Client: The target is a response regulator transcription factor from Chloroflexota.

Target sequence: MIKILLIDDEPNVIQGWRMRLALEDDLAVVGDARDLETAPLLARATQPDVILLDLMLTGRNGADLIPHLFKAAPGCRIIVVSIYDNAGNRYLAMQAGAAAFVAKQESPEMLLTTIRAVMA

Starting minibinder: DVDELISVLIELYKKGANRKGFLKALKKIMKPYSDDPELTELVEKLIKSDDKKERADRLLEIIIAIQARRD

Here is the predicted structure of the unmutated complex.
């Protein structure tokens, strides 16, 4: 069972991912957070295997969370998921230590494949 | 109104295909978006889907497309 924490400030996106991920027997969403302050607290409380992290959180750069998430949940893998897919954002995410970057516009199956790959 | 649309689409997903009353409501709620061909196409794909994973995928695509338009 792969434990997943969702970090996104859009409630509808969170709900859509919860609905899609619930169809996968090997995945469990253990929480969701919508801002920079609560996300590390929830990561510590739930100890997720994978964190799905949006780059834009309430107008702030979500990549700033990455060091705090590693501190809160050592051993987690962070996948950055964003509508802003460009070489600069990909580089920034990978430089900060993300295990992968997935454009939100990709098929949902691309994200599922990536989740399983980073856990392999 | 966007949140209301998404709530209707989530209800369609939960209730499954063959929900004629919900499909009529969906078309009514989508009327303000009738000039948006990308959203219209995604909604038509959702309406035509007949398994739970396909519907969830189409719903996610709609949610993401709406998020992109707000930005």
């Amino acid at each position: 069972m792969i434990k997943i924490l969702l970090i996104d400030d859009e409630p509808n996106v969170i709900q859509g991912w919860r609905m899609r991920l619930a169809l996968e027997d090997d995945l469990a969403v253990v929480g969701d957070a919508r801002d920079l302050e609560t996300a590390p607290l929830l990561a510590r409380a739930t100890q997720p295997d994978v964190i799905l992290l949006d780059l834009m959180l309430t107008g702030r750069n979500g990549a700033d969370l990455i060091p705090h998430l590693f501190k809160a949940a050592p051993g987690c893998r962070i996948i950055v998921v964003s509508i802003y897919d460009n070489a600069g954002n990909r580089y920034l995410a990978m430089q900060a230590g993300a295990a992968a970057f997935v454009a939100k516009q990709e098929s949902p199956e691309m994200l599922l494949t990536t989740i399983r790959a980073v856990m392999a | 109104d966007v949140d209301e649309l998404i709530s209707v689409l989530i209800e369609l997903y939960k209730k499954g295909a063959n929900r004629k009353g919900f499909l009529k409501a969906l078309k009514k709620i989508m009327k303000p978006y009738s000039d948006d061909p990308e959203l219209t196409e995604l909604v038509e794909k959702l309406i035509k889907s007949d398994d739970k994973k396909e519907r969830a995928d189409r719903l996610l695509e709609i949610i993401i497309a709406i998020q992109a338009r707000r930005d």

Consultant: All structures and binding outcomes here are computed predictions, not measurements.

Client: What does E61->M + Q67->F do to the binder in the first trial?

Consultant: It is predicted to impair binding greatly, so the starting sequence remains the working design. M61 sits more firmly against target P108. F67 stays against target E10 and reaches N12, but gives up the glutamine's contact with I83 and hydrogen bond to K104. Binder I6, I10 and I64 also lose contacts, which suggests a wider shift that cannot be pinned on either substitution.

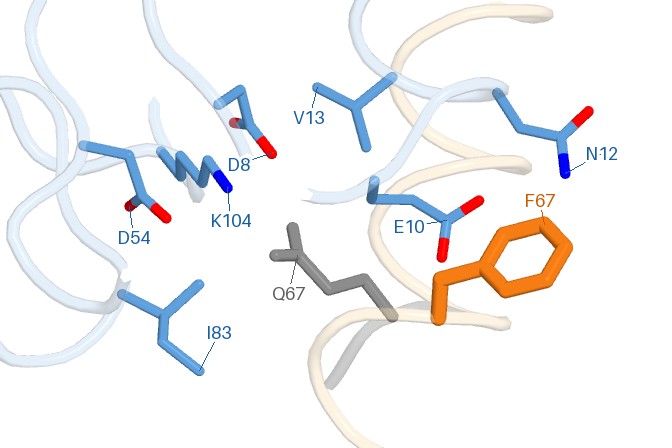
Binder Q67->F, with the old side chain gray and the new one orange, among blue target residues including E10, N12, I83 and K104. Each close-up shows one of several predicted models, with close polar atoms joined by dashes; a bond that most other predictions lack is treated as absent in the text.

Client: And Q67->F + A68->I?

Consultant: Predicted binding is about the same, and neither is kept. F67 lies against target E10, V13 and I83, while I68 reaches target I83 and Q105, where alanine only grazed I83. The added nonpolar contact may be offset by the loss of the hydrogen bond to target K104 and of contacts elsewhere.

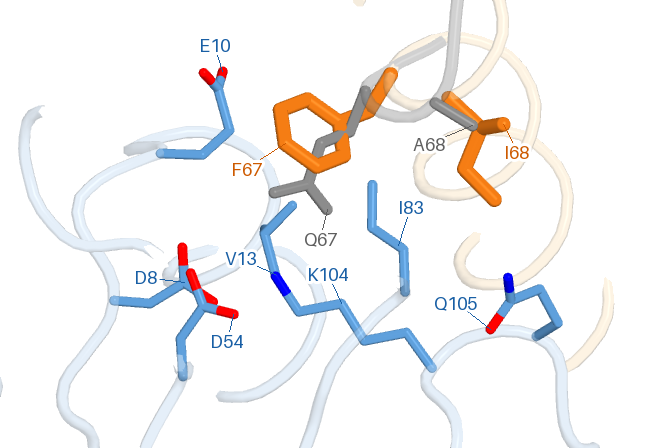
Binder Q67->F + A68->I with target E10, V13, I83, K104 and Q105.

Client: How does A25->V + Q67->F fare?

Consultant: It gives a predicted gain and becomes the working design. F67 again trades the hydrogen bond to target K104 for a place against V13 and I83, plausible partners for an aromatic ring. V25, in the binder's second helix, has no consistent contact with the target, just like the alanine. The contacts do not explain why this pairing does better than the previous one.

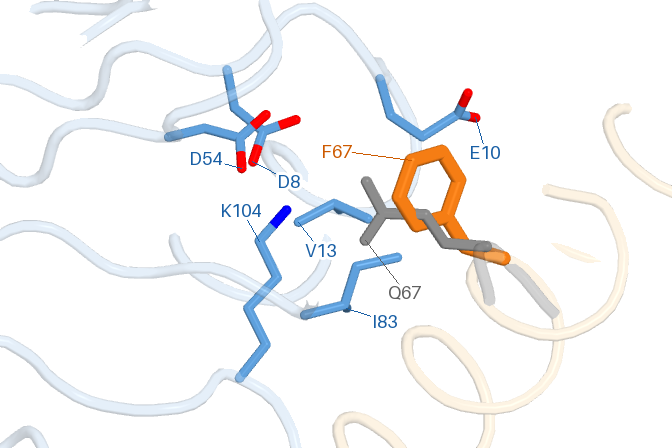
Binder Q67->F with target E10, V13, I83 and K104.

Client: What comes of adding S7->A + L60->M + A68->I?

Consultant: Binding is predicted to improve, and all three are carried forward. M60 retains the leucine's contacts with target G16, W17 and P108, and exchanges R20 for V13. A flexible methionine may suit this largely nonpolar surface, where glycine leaves room. I68 adds target Q105 to its position's contact with I83, and A7 only brushes target N12. Binder I64 also regains target V13. No substitution can be credited alone.

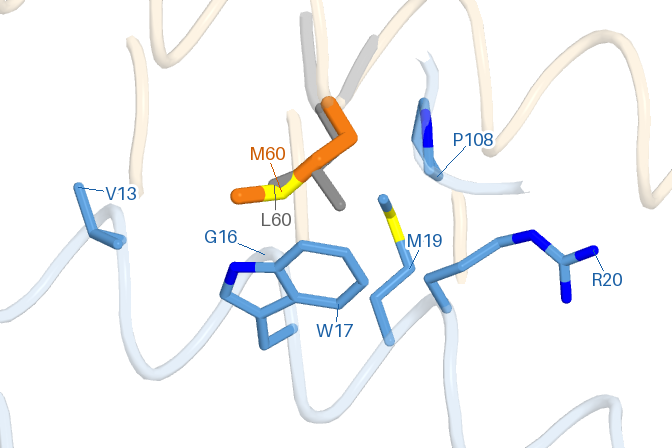
Binder L60->M with target V13, G16, W17, R20 and P108.

Client: What about I6->K + L59->F?

Consultant: The predicted loss is large, and the pair is dropped. In the working design, I6 rests on target N12 and L59 on target M19. The variant cannot be placed reliably on the target, so its contacts are unknown. A charge at 6 or a bulky ring at 59 might disturb the fit of the binder's helices.

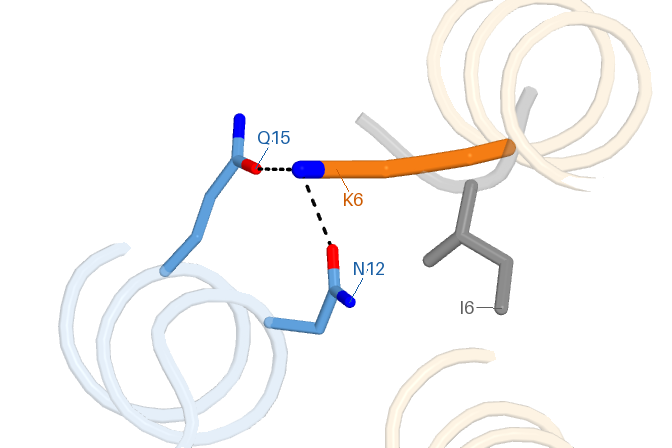
Binder I6->K with target N12 and Q15.

Client: How does the trial of I6->V + D71->Q turn out?

Consultant: It is predicted to improve binding, so both join the working design. The smaller V6 still meets target N12, and Q71 skims target I83, where the aspartate had no lasting contact by this stage. Binder I10 now reaches target N12, and binder K14 reaches target M19. Valine may let the first helix settle closer, though removing the charged side chain at 71 could also matter.

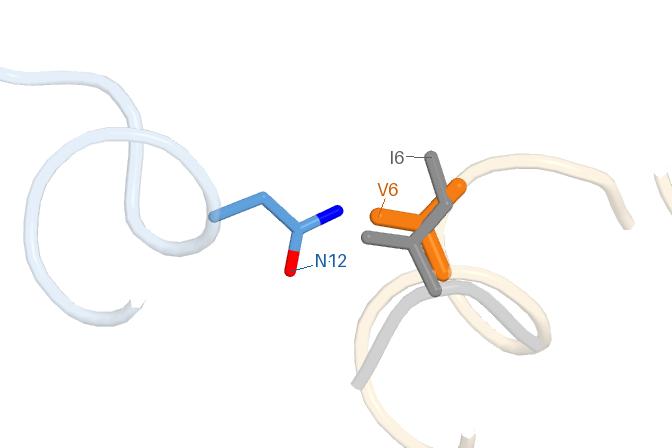
Binder I6->V with target N12.

Client: What happens with D3->N + K14->E?

Consultant: There is no clear change in predicted binding, and the working design stands. N3 preserves the backbone hydrogen bond to target N12 and removes a negative charge near target E10. E14 stays against target M19 and adds a hydrogen bond to Q15. Both look helpful, but polar groups may gain little over their interactions with water.

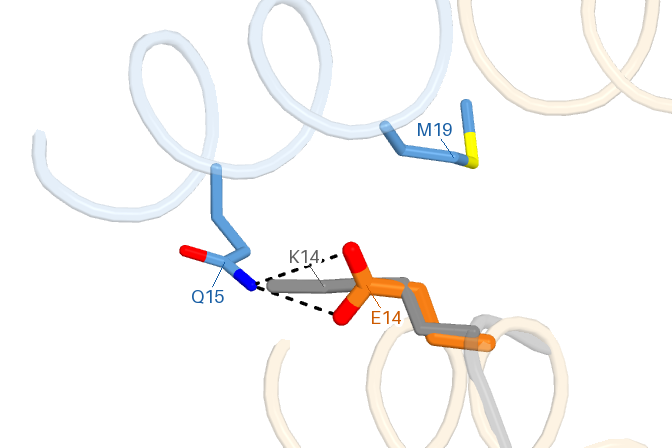
Binder K14->E with target Q15 and M19.

Client: And K52->R + A56->G?

Consultant: The prediction hardly moves, so neither is adopted. R52 leans on target L23 as the lysine did, probably through the nonpolar stem they share. A56 was only lightly touching target M19, R20 and L23, so glycine seems to have little to give up. Binder D57 fits less closely against target R20, without an evident net cost.

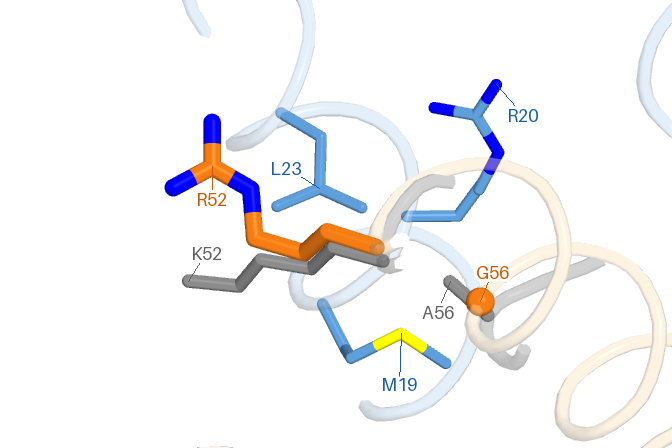
Binder K52->R + A56->G with target M19, R20 and L23.

Client: What does the combination K14->E + K52->R give?

Consultant: Predicted binding stays level, and the working design is unchanged. E14 still touches target M19, this time without the hydrogen bond to Q15, and R52 still touches target L23. With charge reversal at 14 tolerated in both pairings, the sign of that charge seems unimportant.

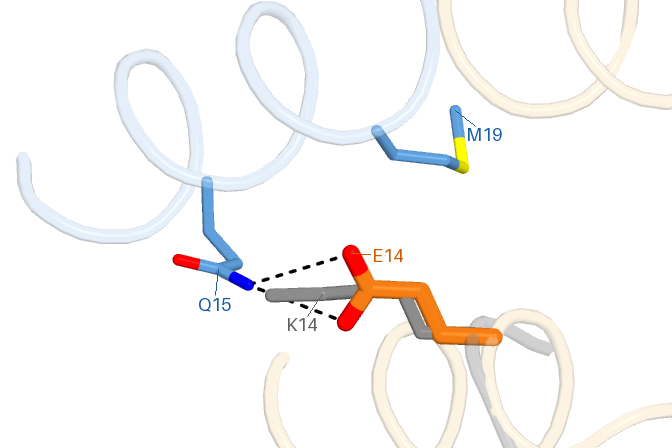
Binder K14->E beside target Q15 and M19.

Client: How about M60->Y + I63->V?

Consultant: That is predicted to impair binding and is set aside. Y60 keeps target G16, W17 and P108 and forms a hydrogen bond to W17, but loses V13. V63 touches target N12 as the isoleucine did. Elsewhere, binder I10 leaves target N12 and binder K53 leaves target R20. The rigid ring may fit less well, or the shorter valine may offer less support. Either way, the new hydrogen bond does not compensate.

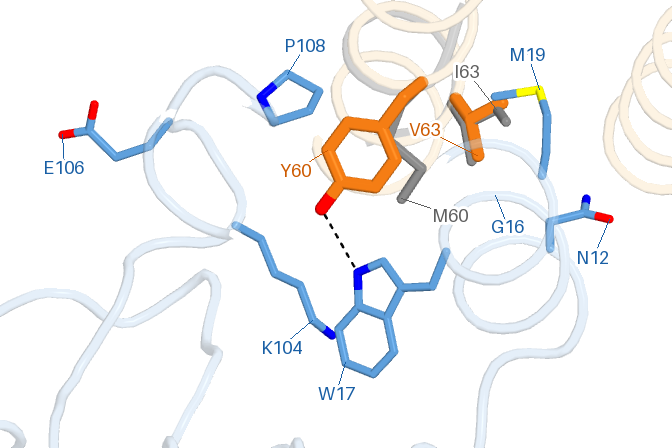
Binder M60->Y + I63->V with target N12, G16, W17 and P108.

Client: What is the result of D57->T + E61->Q?

Consultant: It is roughly neutral for predicted binding and is not kept. D57 forms a salt bridge with target R20 but sits near the negative E109. T57 hydrogen bonds to both, and Q61 maintains the contact with target P108. Relief from repulsion may balance losing the salt bridge and some contact from binder K14 and K53.

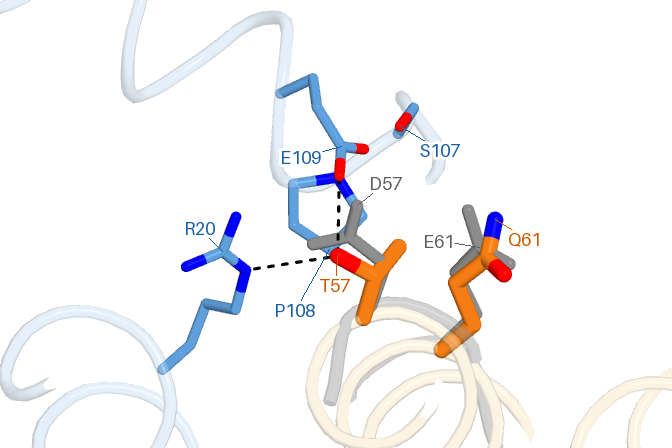
Binder D57->T + E61->Q with target R20, P108 and E109.

Client: And A56->K + L59->H?

Consultant: A large loss is predicted, so the working design stays. No dependable bound arrangement emerges. The small A56 lay close to target M19, R20 and L23, where lysine could be crowded or repelled by the arginine. Histidine would also put a polar ring where L59 made a nonpolar contact with target M19. Either could be responsible.

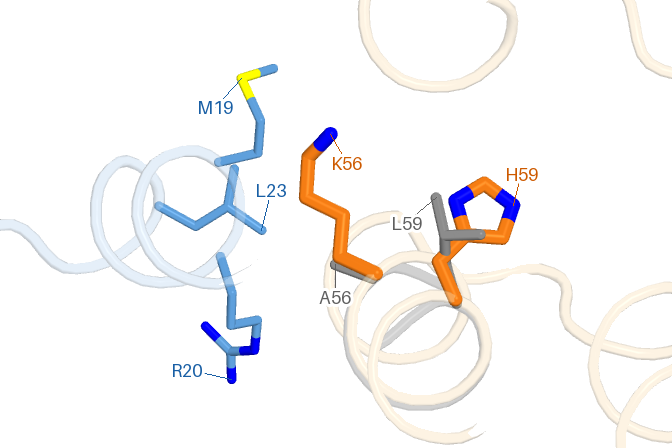
Binder A56->K + L59->H with target M19, R20 and L23.

Client: What does D3->E + I10->S do?

Consultant: It is predicted to impair binding severely and is discarded. I10 rested against target N12 and Q15, whereas the small, polar serine only grazes Q15 and M19. E3 loses the backbone hydrogen bond to target N12, and binder K14 comes away from target M19. The first helix appears to lose much of its hold.

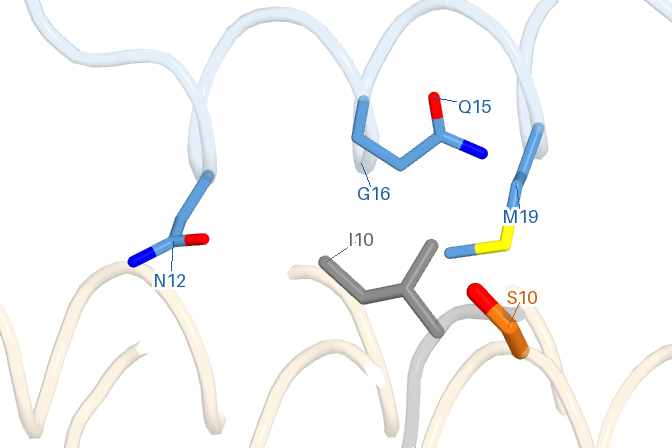
Binder I10->S with target N12, Q15, G16 and M19.

Client: How does I10->T + K52->L + D57->N compare?

Consultant: It brings a large predicted loss, and none of it is retained. T10 touches target M19 instead of N12 and Q15. L52 still meets target L23, and N57 replaces the salt bridge with hydrogen bonds to target R20 and E109, much as the tolerated threonine did. Binder D3, K14 and F67 lose contacts too. Position 10 is the likeliest cause, though the trial does not isolate it.

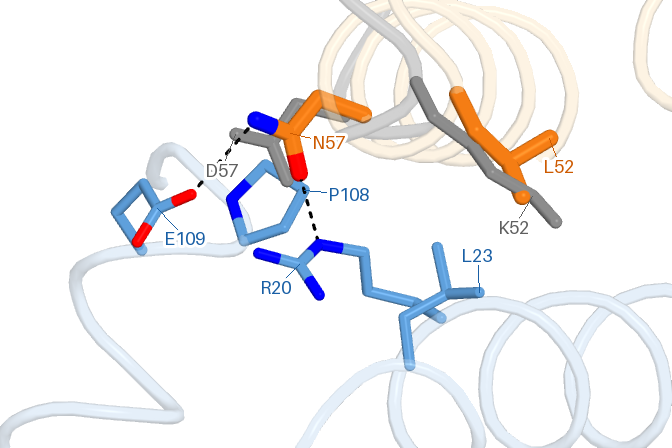
Binder K52->L + D57->N with target R20, L23, P108 and E109.

Client: What about I10->M + E11->I + E61->P?

Consultant: Predicted binding falls sharply, leaving the working design as it is. Beforehand, I10 met target N12 and Q15, E11 skimmed target Q15, and E61 lay against target P108. The new complex is too uncertain to read. Proline could disrupt the binder's fourth helix, since it lacks a backbone hydrogen bond donor, and the first-helix substitutions may contribute.

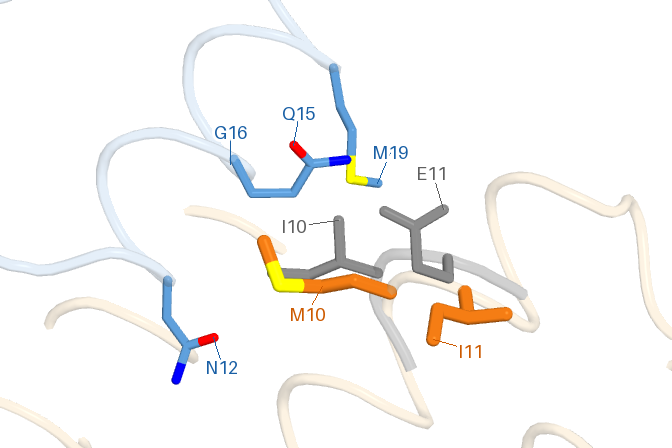
Binder I10->M + E11->I with target N12, Q15, G16 and M19.

Client: And the trial of D3->S + I63->Y?

Consultant: The pair is predicted to impair binding greatly and is not carried forward. Y63 keeps target N12, reaches G16 and hydrogen bonds to Q15. However, S3 loses the backbone hydrogen bond to target N12, and binder V6 and I10 lose their target contacts. The large tyrosine may win its contacts by displacing the first helix, although serine could loosen that helix as well.

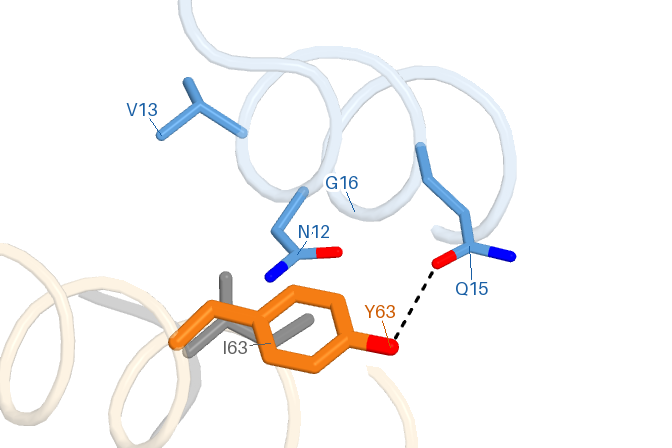
Binder I63->Y with target N12, V13, Q15 and G16.

Client: What follows from K53->D + L59->Y?

Consultant: A large predicted loss, so both are rejected. The variant has no trustworthy placement on the target. K53 lay along target R20 and L23 and formed a salt bridge with E24, which aspartate would be expected to repel. Tyrosine replaces the leucine against target M19. Every ring tried at 59 accompanies a large loss, though always alongside another substitution.

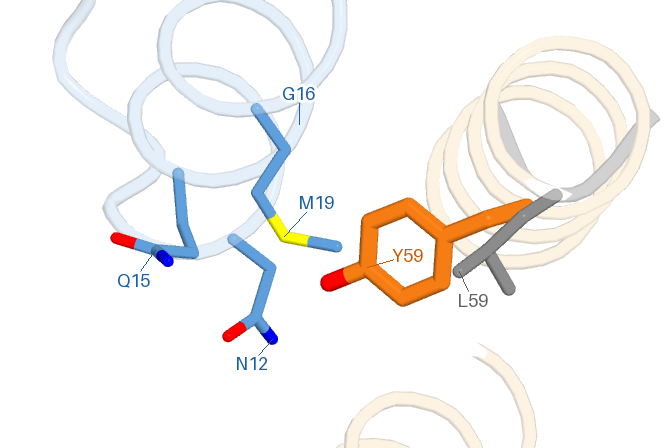
Binder L59->Y with target N12, Q15, G16 and M19.

Client: Which design is best overall?

Consultant: The one carrying I6->V + S7->A + A25->V + L60->M + Q67->F + A68->I + D71->Q. It is predicted to bind far better than the start, with a confidently modelled interface.

Final sequence: DVDELVAVLIELYKKGANRKGFLKVLKKIMKPYSDDPELTELVEKLIKSDDKKERADRLMEIIIAIFIRRQ

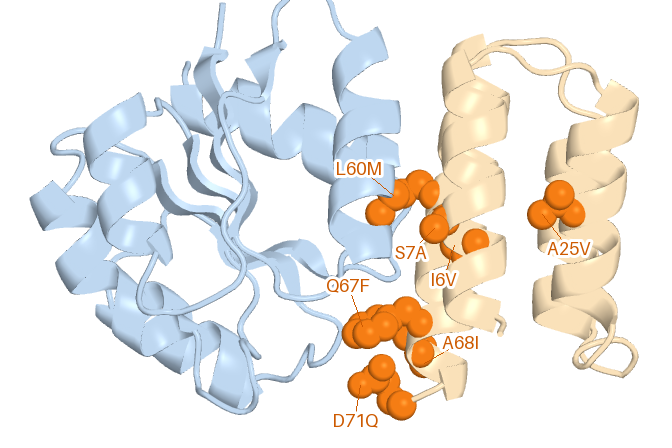
The final complex, with the target pale blue, the binder pale orange and side chains that differ from the start as orange spheres.

Client: So what does this target want from a binder?

Consultant: The predictions favor a largely nonpolar face built from the binder's first and fourth helices. On the fourth, that means leucine at 59 against target M19, and flexible methionine at 60 over target V13, G16, W17 and P108. Isoleucines at 63 and 64 cover target N12, V13 and K104, while F67 and I68 meet target I83. On the first, they favor valine at 6 and isoleucine at 10 along target N12 and Q15, with the backbone hydrogen bond from position 3 preserved.

At the edge, binder K53 pairs with target E24, and position 57 suits a polar partner for target R20, charged or neutral. Binder positions 14 and 52 tolerate the other long side chains tried in the neutral trials.

The predictions argue against small polar residues at binder position 10, rings at 59, 60 or 63, a negative charge at 53, lysine at 56 and proline at 61. Each warning is inferred from combined substitutions. Extra hydrogen bonds bring no predicted gain here, and keeping both helices seated appears to matter more.